Target, an anti-sigma factor from Peptoniphilaceae: MEKISLKIPANAKYFSSVRLFLSGILTGMNFDIEKIEDLKMALSECLNVALKLECEEIIEIEFAISGNQIKIKIGNICEKETDFSEEISLPLKIVECLVDKCEMEDENLIITAEV

Starting design, a 94-residue minibinder: NFSGLSPEELKALQEAQKILAHYSIDLIFRLGRKFLRQKASGKASEKELEKLFGLFLIAIALFFKTLENSAIKQKDKDKILGSFNSRMVDVANQ

Predicted starting complex, target first:
Amino acid sequence: MEKISLKIPANAKYFSSVRLFLSGILTGMNFDIEKIEDLKMALSECLNVALKLECEEIIEIEFAISGNQIKIKIGNICEKETDFSEEISLPLKIVECLVDKCEMEDENLIITAEV
Amino acid sequence: NFSGLSPEELKALQEAQKILAHYSIDLIFRLGRKFLRQKASGKASEKELEKLFGLFLIAIALFFKTLENSAIKQKDKDKILGSFNSRMVDVANQ
């Protein structure tokens, strides 16, 4: 299992760079192009959620790569009773449609895609 | 409201919001293409297709609401809307 970590300022101008980095990682894996594009879109939606929650000035992204699976962890996603407003829940429903698994664990948003 | 922002902070917000608006357009059309592809495959259930089409419509609604409420200057909002409309026309002509 290999892990790669990024830290970016919480600003949308860096999202395309993160997507480009993910594309580079996925080149060594056997995903079809549709799944690659879906995962890139899901990553961007997770980053949008992190921005909307305004919890931190830095967004941390971890890629965990093992065989035929990639997990992407986005944190820190602060948790509040109202954190699942429509503005948060609707993007998360879109993410669930784009990836194999979407879950929240220990104030981190985790998305999973399998080849 | 944007009244508490410095000129530099306002400009940075406007640029970030323009980036997000263009991304929202890409997402809308990605969801639309995904819906059409899954429908043509015959492998997706009616409920799965209805959920995906619903998410496509939601993405459109969020794009318009977010753009309307953004700090983006009206001239730039008009350009972004033009891009959305142009891309929608291109899809309709295919």
């Amino acid at each position: 299992m290999e892990k790669i970590s990024l830290k970016i300022p919480a600003n949308a101008k860096y999202f395309s760079s993160v997507r480009l980095f993910l594309s580079g990682i996925l080149t060594g894996m056997n995903f079809d192009i549709e799944k690659i594009e879906d995962l890139k879109m899901a990553l961007s939606e997770c980053l949008n959620v992190a921005l909307k929650l305004e919890c931190e000035e830095i967004i941390e992204i971890e890629f965990a790569i093992s065989g035929n699976q990639i997990k992407i962890k986005i944190g820190n996603i602060c948790e509040k009773e109202t954190d699942f407003s429509e503005e948060i829940s609707l993007p998360l429903k879109i993410v669930e449609c784009l990836v194999d698994k979407c879950e929240m664990e220990d104030e981190n948003l985790i998305i999973t895609a399998e080849v | 409201n944007f009244s508490g922002l410095s000129p530099e902070e306002l400009k940075a917000l406007q640029e970030a919001q323009k980036i997000l608006a263009h991304y929202s357009i890409d997402l809308i059309f990605r969801l639309g293409r995904k819906f059409l592809r899954q429908k043509a495959s015959g492998k997706a259930s009616e409920k799965e297709l209805e959920k995906l089409f619903g998410l496509f419509l939601i993405a459109i609604a969020l794009f318009f609401k977010t753009l309307e409420n953004s700090a983006i200057k009206q001239k730039d909002k008009d350009k972004i809307l033009g891009s959305f409309n142009s891309r929608m026309v291109d899809v309709a002509n295919q």

The site was a largely helical surface of the target. Binder helix 1 ran from target A12 and K13, across M41, S44 and E45, to the acidic pair E34 and D38. Binder helix 2 lay against target L90, K93, I94 and C97, with I94 contacted from both helices. All structures and binding effects described here were predicted by computation, and none was measured.

The first candidate carried R30->H in helix 1, and predicted affinity rose sharply over the start. The arginine had formed salt bridges with target E34 and D38, hydrogen-bonded to the E34 backbone and touched M41. Histidine rested against target E37, D38 and M41 and hydrogen-bonded to D38, while binder K34 picked up a salt bridge to E34. The compact ring may have fitted this spot better while leaving charge pairing to the lysine. This candidate became the running best.

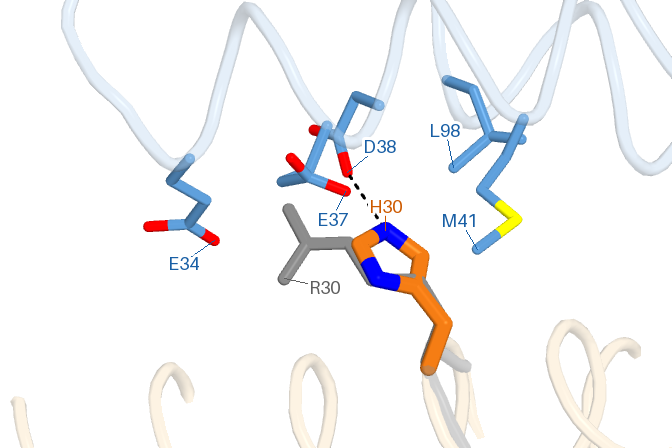
R30->H beside target E34, E37, D38 and M41, with the old side chain in gray, the new one in orange and target residues in blue. In every panel, a dashed line is a polar contact in that particular model; the discussion ignores those that don't recur across predictions.

K34->R/K65->H ranked lower than the running best. Arginine at 34 kept the salt bridge to target D38 but lost the lysine's contacts with E34 and L98. In helix 2, position 65 gave up only a marginal contact with target E87. The losses at 34 seemed the likelier cause, although the swaps were not separated.

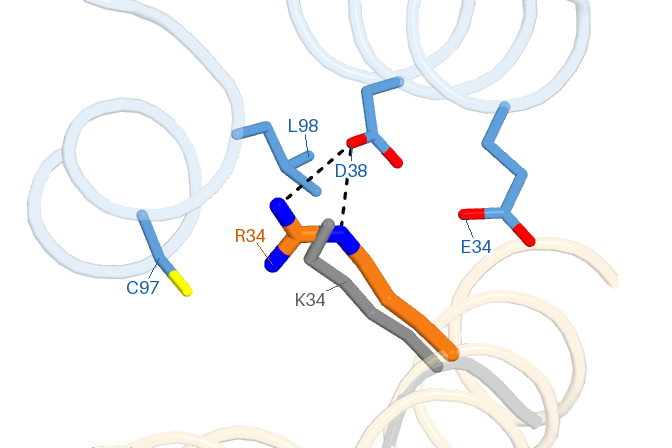
K34->R with target E34, D38, C97 and L98.

With I19->L/L52->V, the ranking hardly moved, and neither swap was kept. Leucine at 19 covered target A12 and K13 as isoleucine had, and position 52 in helix 2 still only grazed target C97. These conservative hydrophobic exchanges appeared tolerable, even though binder L31 lost its packing against target I94.

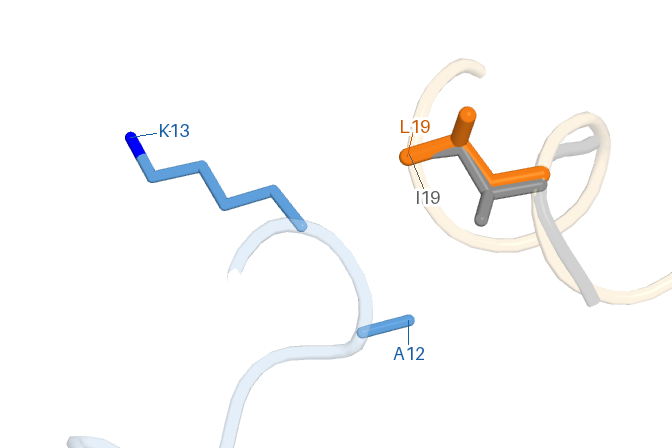
I19->L next to target A12 and K13.

A59->L, in helix 2, was strongly disfavored by the calculation. Leucine pressed against target I94, which alanine had only brushed, but the binder shifted. Binder Y23 reached target L90 and binder K51 reached E96 and C97, while binder I19 and L20 came away from the target's A12/K13 patch. The added bulk probably could not fit in the original pose.

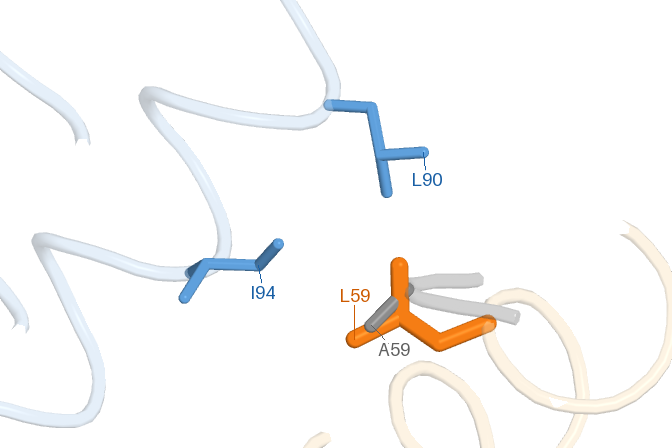
A59->L with target L90 and I94.

The predicted effect of L10->E was neutral, and the running best stood. Neither residue at this early position in helix 1 made a lasting contact with the target, which probably explained why adding a charge mattered so little.

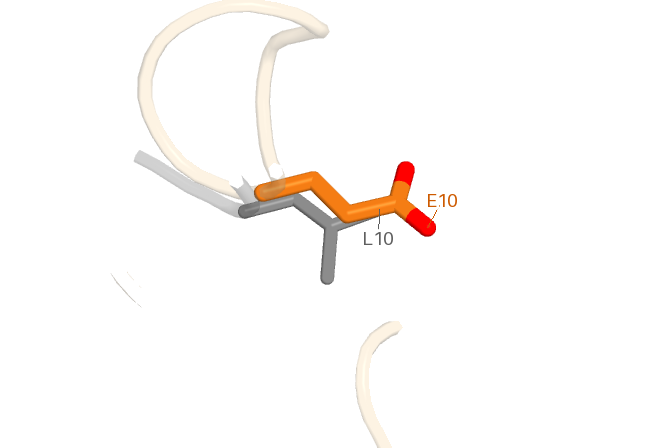
L10->E, with no target residue near enough to be drawn.

D26->S also ranked level with the running best and was not retained. Aspartate and serine both sat in helix 1 at the edge of target M41, suggesting that the interface did not depend on a negative charge there.

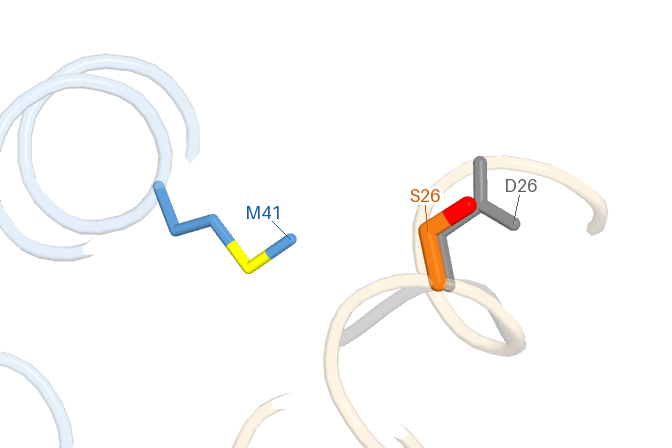
D26->S beside target M41.

For A59->W, predicted affinity fell steeply. Where alanine had just reached target I94, the indole ring met L90, P91 and I94. Binder K51 gained contact with target C97, but binder L55 lost it, and binder L20 left target F15. As with leucine, a large side chain at 59 seemed to gain local contact at the expense of the fit elsewhere.

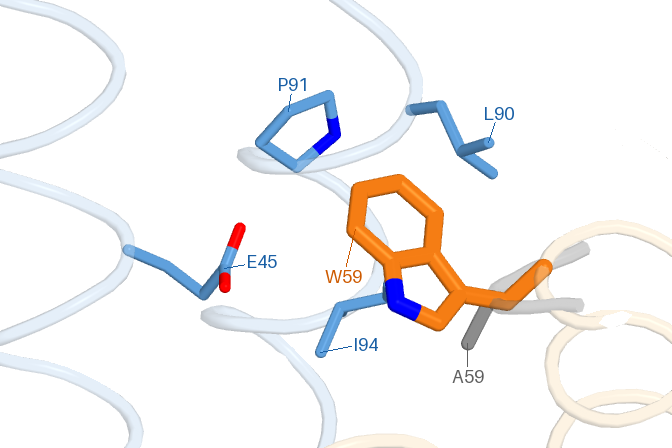
A59->W among target E45, L90, P91 and I94.

The candidate with H30->N/K34->R ranked far worse. Asparagine retained contact with target M41 but lacked the histidine's packing against E37 and D38 and its hydrogen bond to D38. Arginine this time bridged both target E34 and D38, though it missed L98. Binder Y23, L31 and L55 also lost contacts. Since the earlier candidate containing K34->R had suffered less, removing the histidine ring probably added to the cost, but no variant isolated it.

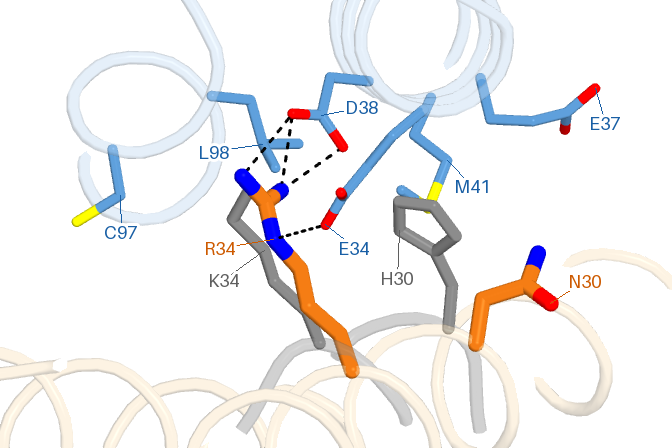
H30->N/K34->R with target E34, E37, D38, M41 and L98.

L55->Y left predicted affinity essentially unchanged and was not carried forward. Tyrosine lay on the same target residues as leucine, K93, I94 and C97. This helix 2 position evidently had room for an aromatic ring but drew no advantage from it.

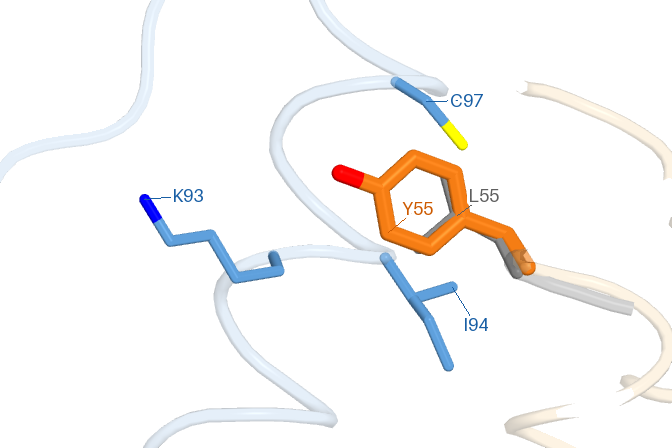
L55->Y against target K93, I94 and C97.

The calculation was similarly indifferent to L62->F, so leucine stayed. Further along helix 2, the phenylalanine kept contact with target L90 and exchanged P91 for E86 and E87. Trading a nonpolar neighbor for acidic ones may have offered the ring little net benefit.

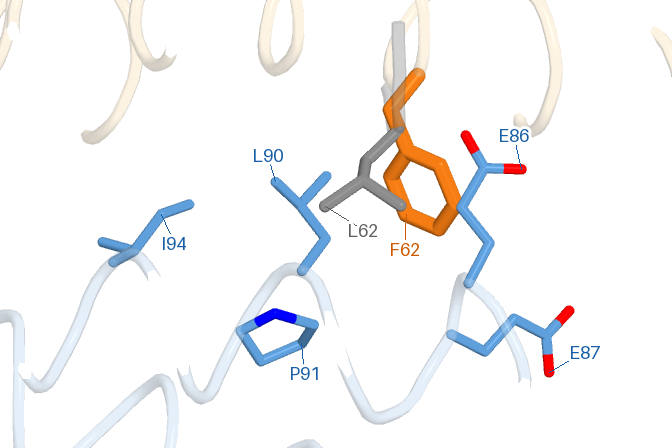
L62->F with target E86, E87, L90 and P91.

A59->G had a large negative predicted effect. The light contact with target I94 vanished and the binder moved, bringing its H22 to target P91 and its Y23 to I94, while its I19 and L20 left the A12/K13 patch. Glycine removes a methyl group and tends to destabilize helices. With both larger and smaller residues disfavored, alanine plausibly served as a small, helix-supporting spacer.

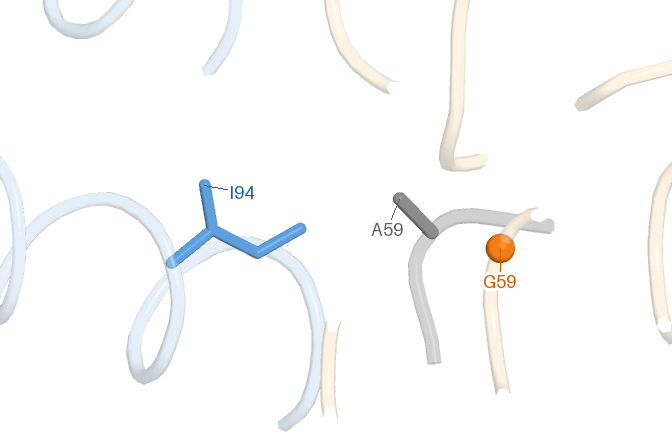
A59->G near target I94.

L31->N, in helix 1, ranked much lower. Leucine had packed against target I94, whereas asparagine only skimmed I94 and L98. Binder Y23 also moved from target M41 and S44 toward F15 and S16, and binder L55 lost target K93. A polar amide was probably a poor match for this hydrophobic patch, where it would shed water without finding good hydrogen-bond partners.

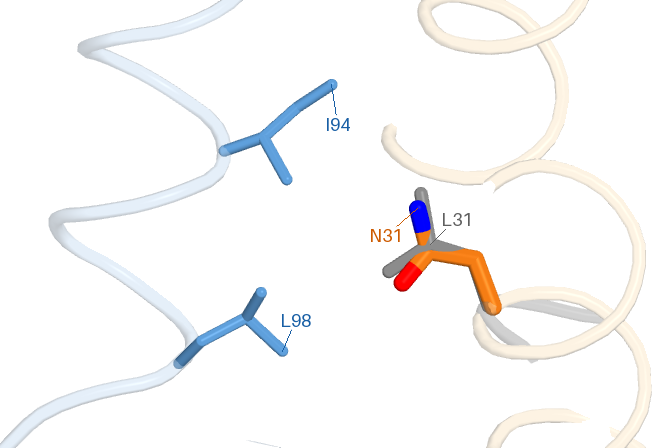
L31->N facing target I94 and L98.

D26->W/K34->W was heavily disfavored by the calculation. The binder could not be placed reliably on the target, so no new contacts could be read. Tryptophan at 34 could not have replaced the lysine's salt bridges to target E34 and D38, and tryptophan at 26 might have crowded target M41, but the share of each swap remained unknown.

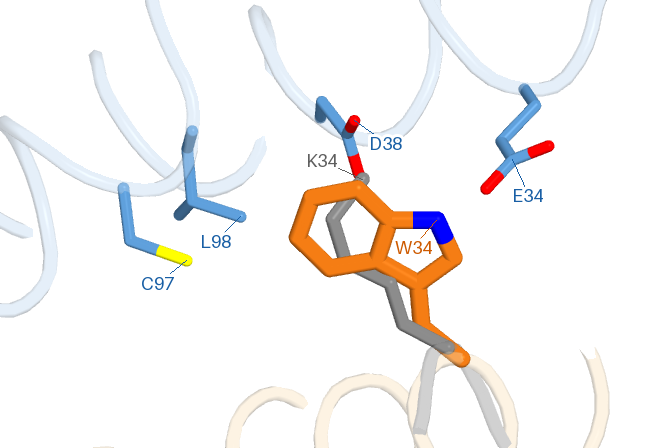
K34->W near target E34, D38, C97 and L98, with the variant laid onto the earlier design's pose.

Predicted affinity fell with L27->P. Proline stayed against target M41 and E45 but lost the leucine's reach to I94. The binder changed position, its H30 meeting target L98 and its I19 and L20 leaving A12 and K13. Proline lacks a backbone amide hydrogen and may have distorted the middle of helix 1, besides offering less hydrophobic surface.

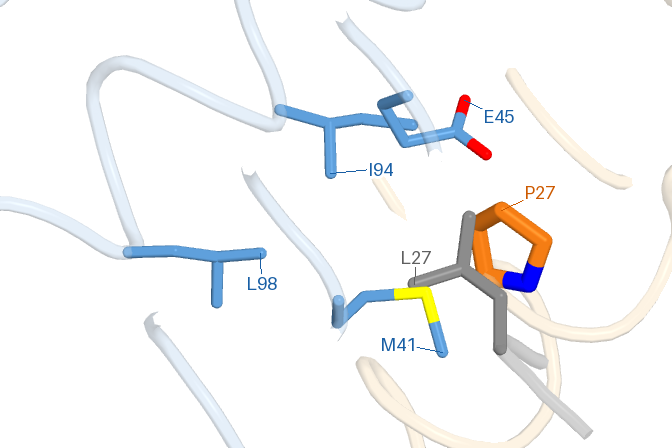
L27->P with target M41, E45, I94 and L98.

Y23->R/L55->E ranked far below the running best. Tyrosine had lain against target M41 and S44 and hydrogen-bonded to the M41 backbone; arginine instead paired with E45 and touched N48. Glutamate at 55 kept target C97 but lost K93 and I94. The pose shifted, again breaking the contacts at target A12 and K13. A charge beside hydrophobic I94 may have been costly, though either swap could have contributed.

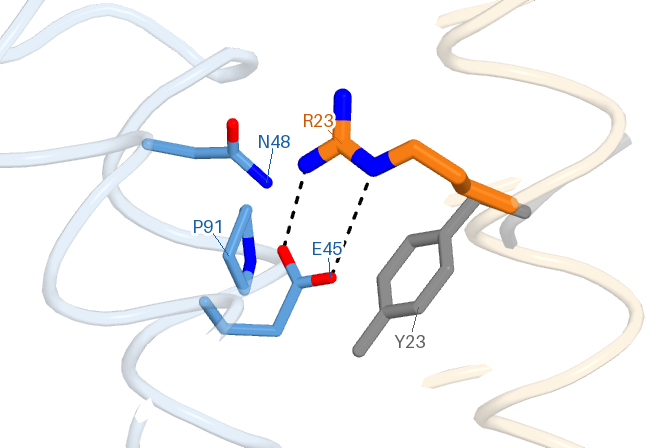
Y23->R with target E45, N48 and P91, the old binder laid onto the new pose.

A16->E/E48->Y ranked higher and became the running best. In helix 1, alanine had scarcely reached target N11 and A12, whereas glutamate lay against both and hydrogen-bonded to the A12 backbone. In helix 2, position 48 went from no stable contact to a tyrosine resting on target C97 and hydrogen-bonding to its backbone. Binder K51 also gained C97 and a salt bridge to target E96. These additions at the edges of the site apparently outweighed the contacts lost between binder L20 and target F15 and between binder L27 and target E45.

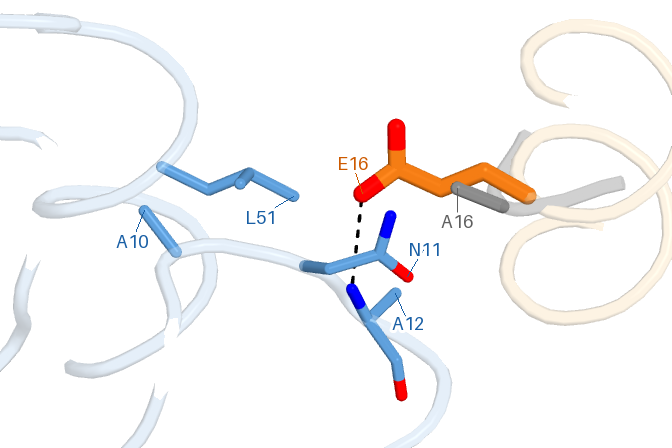
A16->E with target A10, N11, A12 and L51.

On this new background, the predicted effect of Y48->T was negative. Threonine made no sustained contact with the target, and binder K51 lost E96 and C97, although binder L27 regained target E45. The short side chain presumably could not span the gap to the C97 backbone. This supported a contribution from the tyrosine, which was kept, while leaving that of binder E16 unresolved.

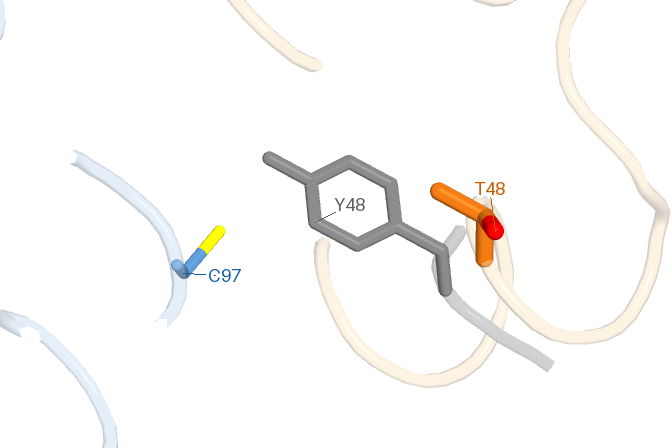
Y48->T near target C97.

Y23->D ranked about the same as the running best and was not adopted. The tyrosine's packing against target M41, S44 and E45 disappeared, along with its hydrogen bonds to M41 and E45. Aspartate formed a salt bridge with target R19 instead, and binder L20 and L27 gained target L51 and E45, respectively. The new interactions may have compensated for the missing ring.

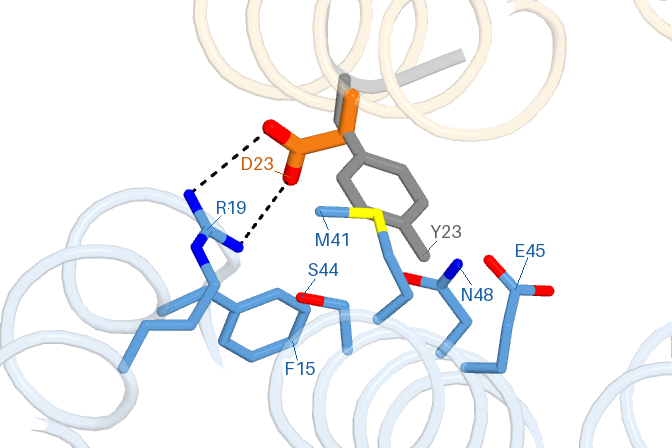
Y23->D among target R19, M41, S44 and E45.

Y23->D/F29->A produced no appreciable change in predicted affinity, leaving the running best in place. Aspartate again exchanged the tyrosine's contacts for a salt bridge to target R19, and this time binder L27 lost target M41. Position 29 in helix 1 did not engage the target as either phenylalanine or alanine, so its ring appeared dispensable.

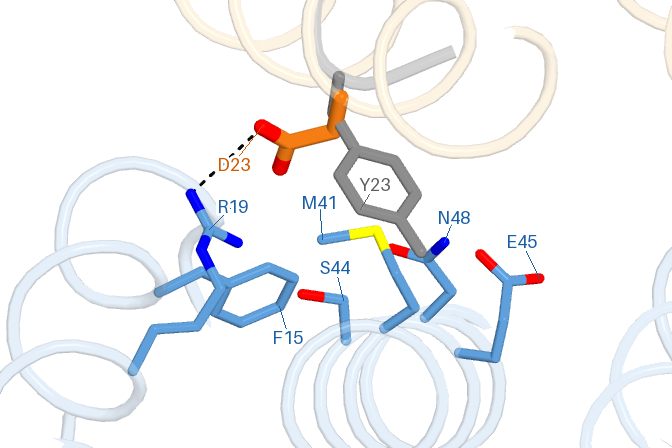
Y23->D in the Y23->D/F29->A candidate, with target R19, M41, S44 and E45.

The best design overall carried A16->E/R30->H/E48->Y. It ranked far higher than the start, and its interface was predicted with confidence.

Final sequence: NFSGLSPEELKALQEEQKILAHYSIDLIFHLGRKFLRQKASGKASEKYLEKLFGLFLIAIALFFKTLENSAIKQKDKDKILGSFNSRMVDVANQ

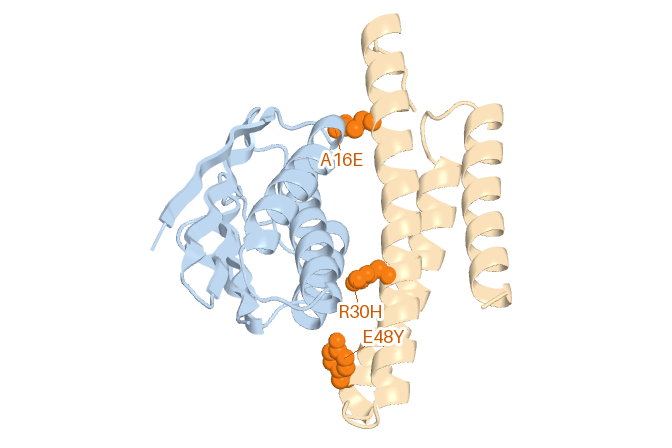
The whole final complex, with the target in pale blue, the binder in pale orange and the side chains that differ from the start as orange spheres.

Against this target, the predictions favored a hydrophobic center flanked by polar contacts. Binder L27, L31, L55 and I58 covered the surface around target M41, L90 and I94, with tyrosine an acceptable alternative at 55. At target E34 and D38, the preferred arrangement was a hydrogen-bonding histidine at binder position 30, the source of the largest predicted gain, beside a salt-bridging lysine at 34. At the other end of the site, the favored design held hydrophobic residues at 19 and 20 against target A12. It also reached the target backbone through Y48 at C97 and E16 at A12, with firmer evidence for the tyrosine. Binder position 23 accepted either tyrosine against target M41 and E45 or aspartate paired with R19, and positions 10, 29 and 62 tolerated the swaps tried, as 26 did serine.

The predictions disfavored replacing binder A59 with a bulky residue or glycine, placing a polar amide at 31 or proline at 27, and shortening Y48 to threonine. Paired swaps that removed K34, or that put arginine at 23 with glutamate at 55, also ranked lower. Every candidate that shifted the binder off target A12 and K13 was disfavored, whatever contacts it gained elsewhere.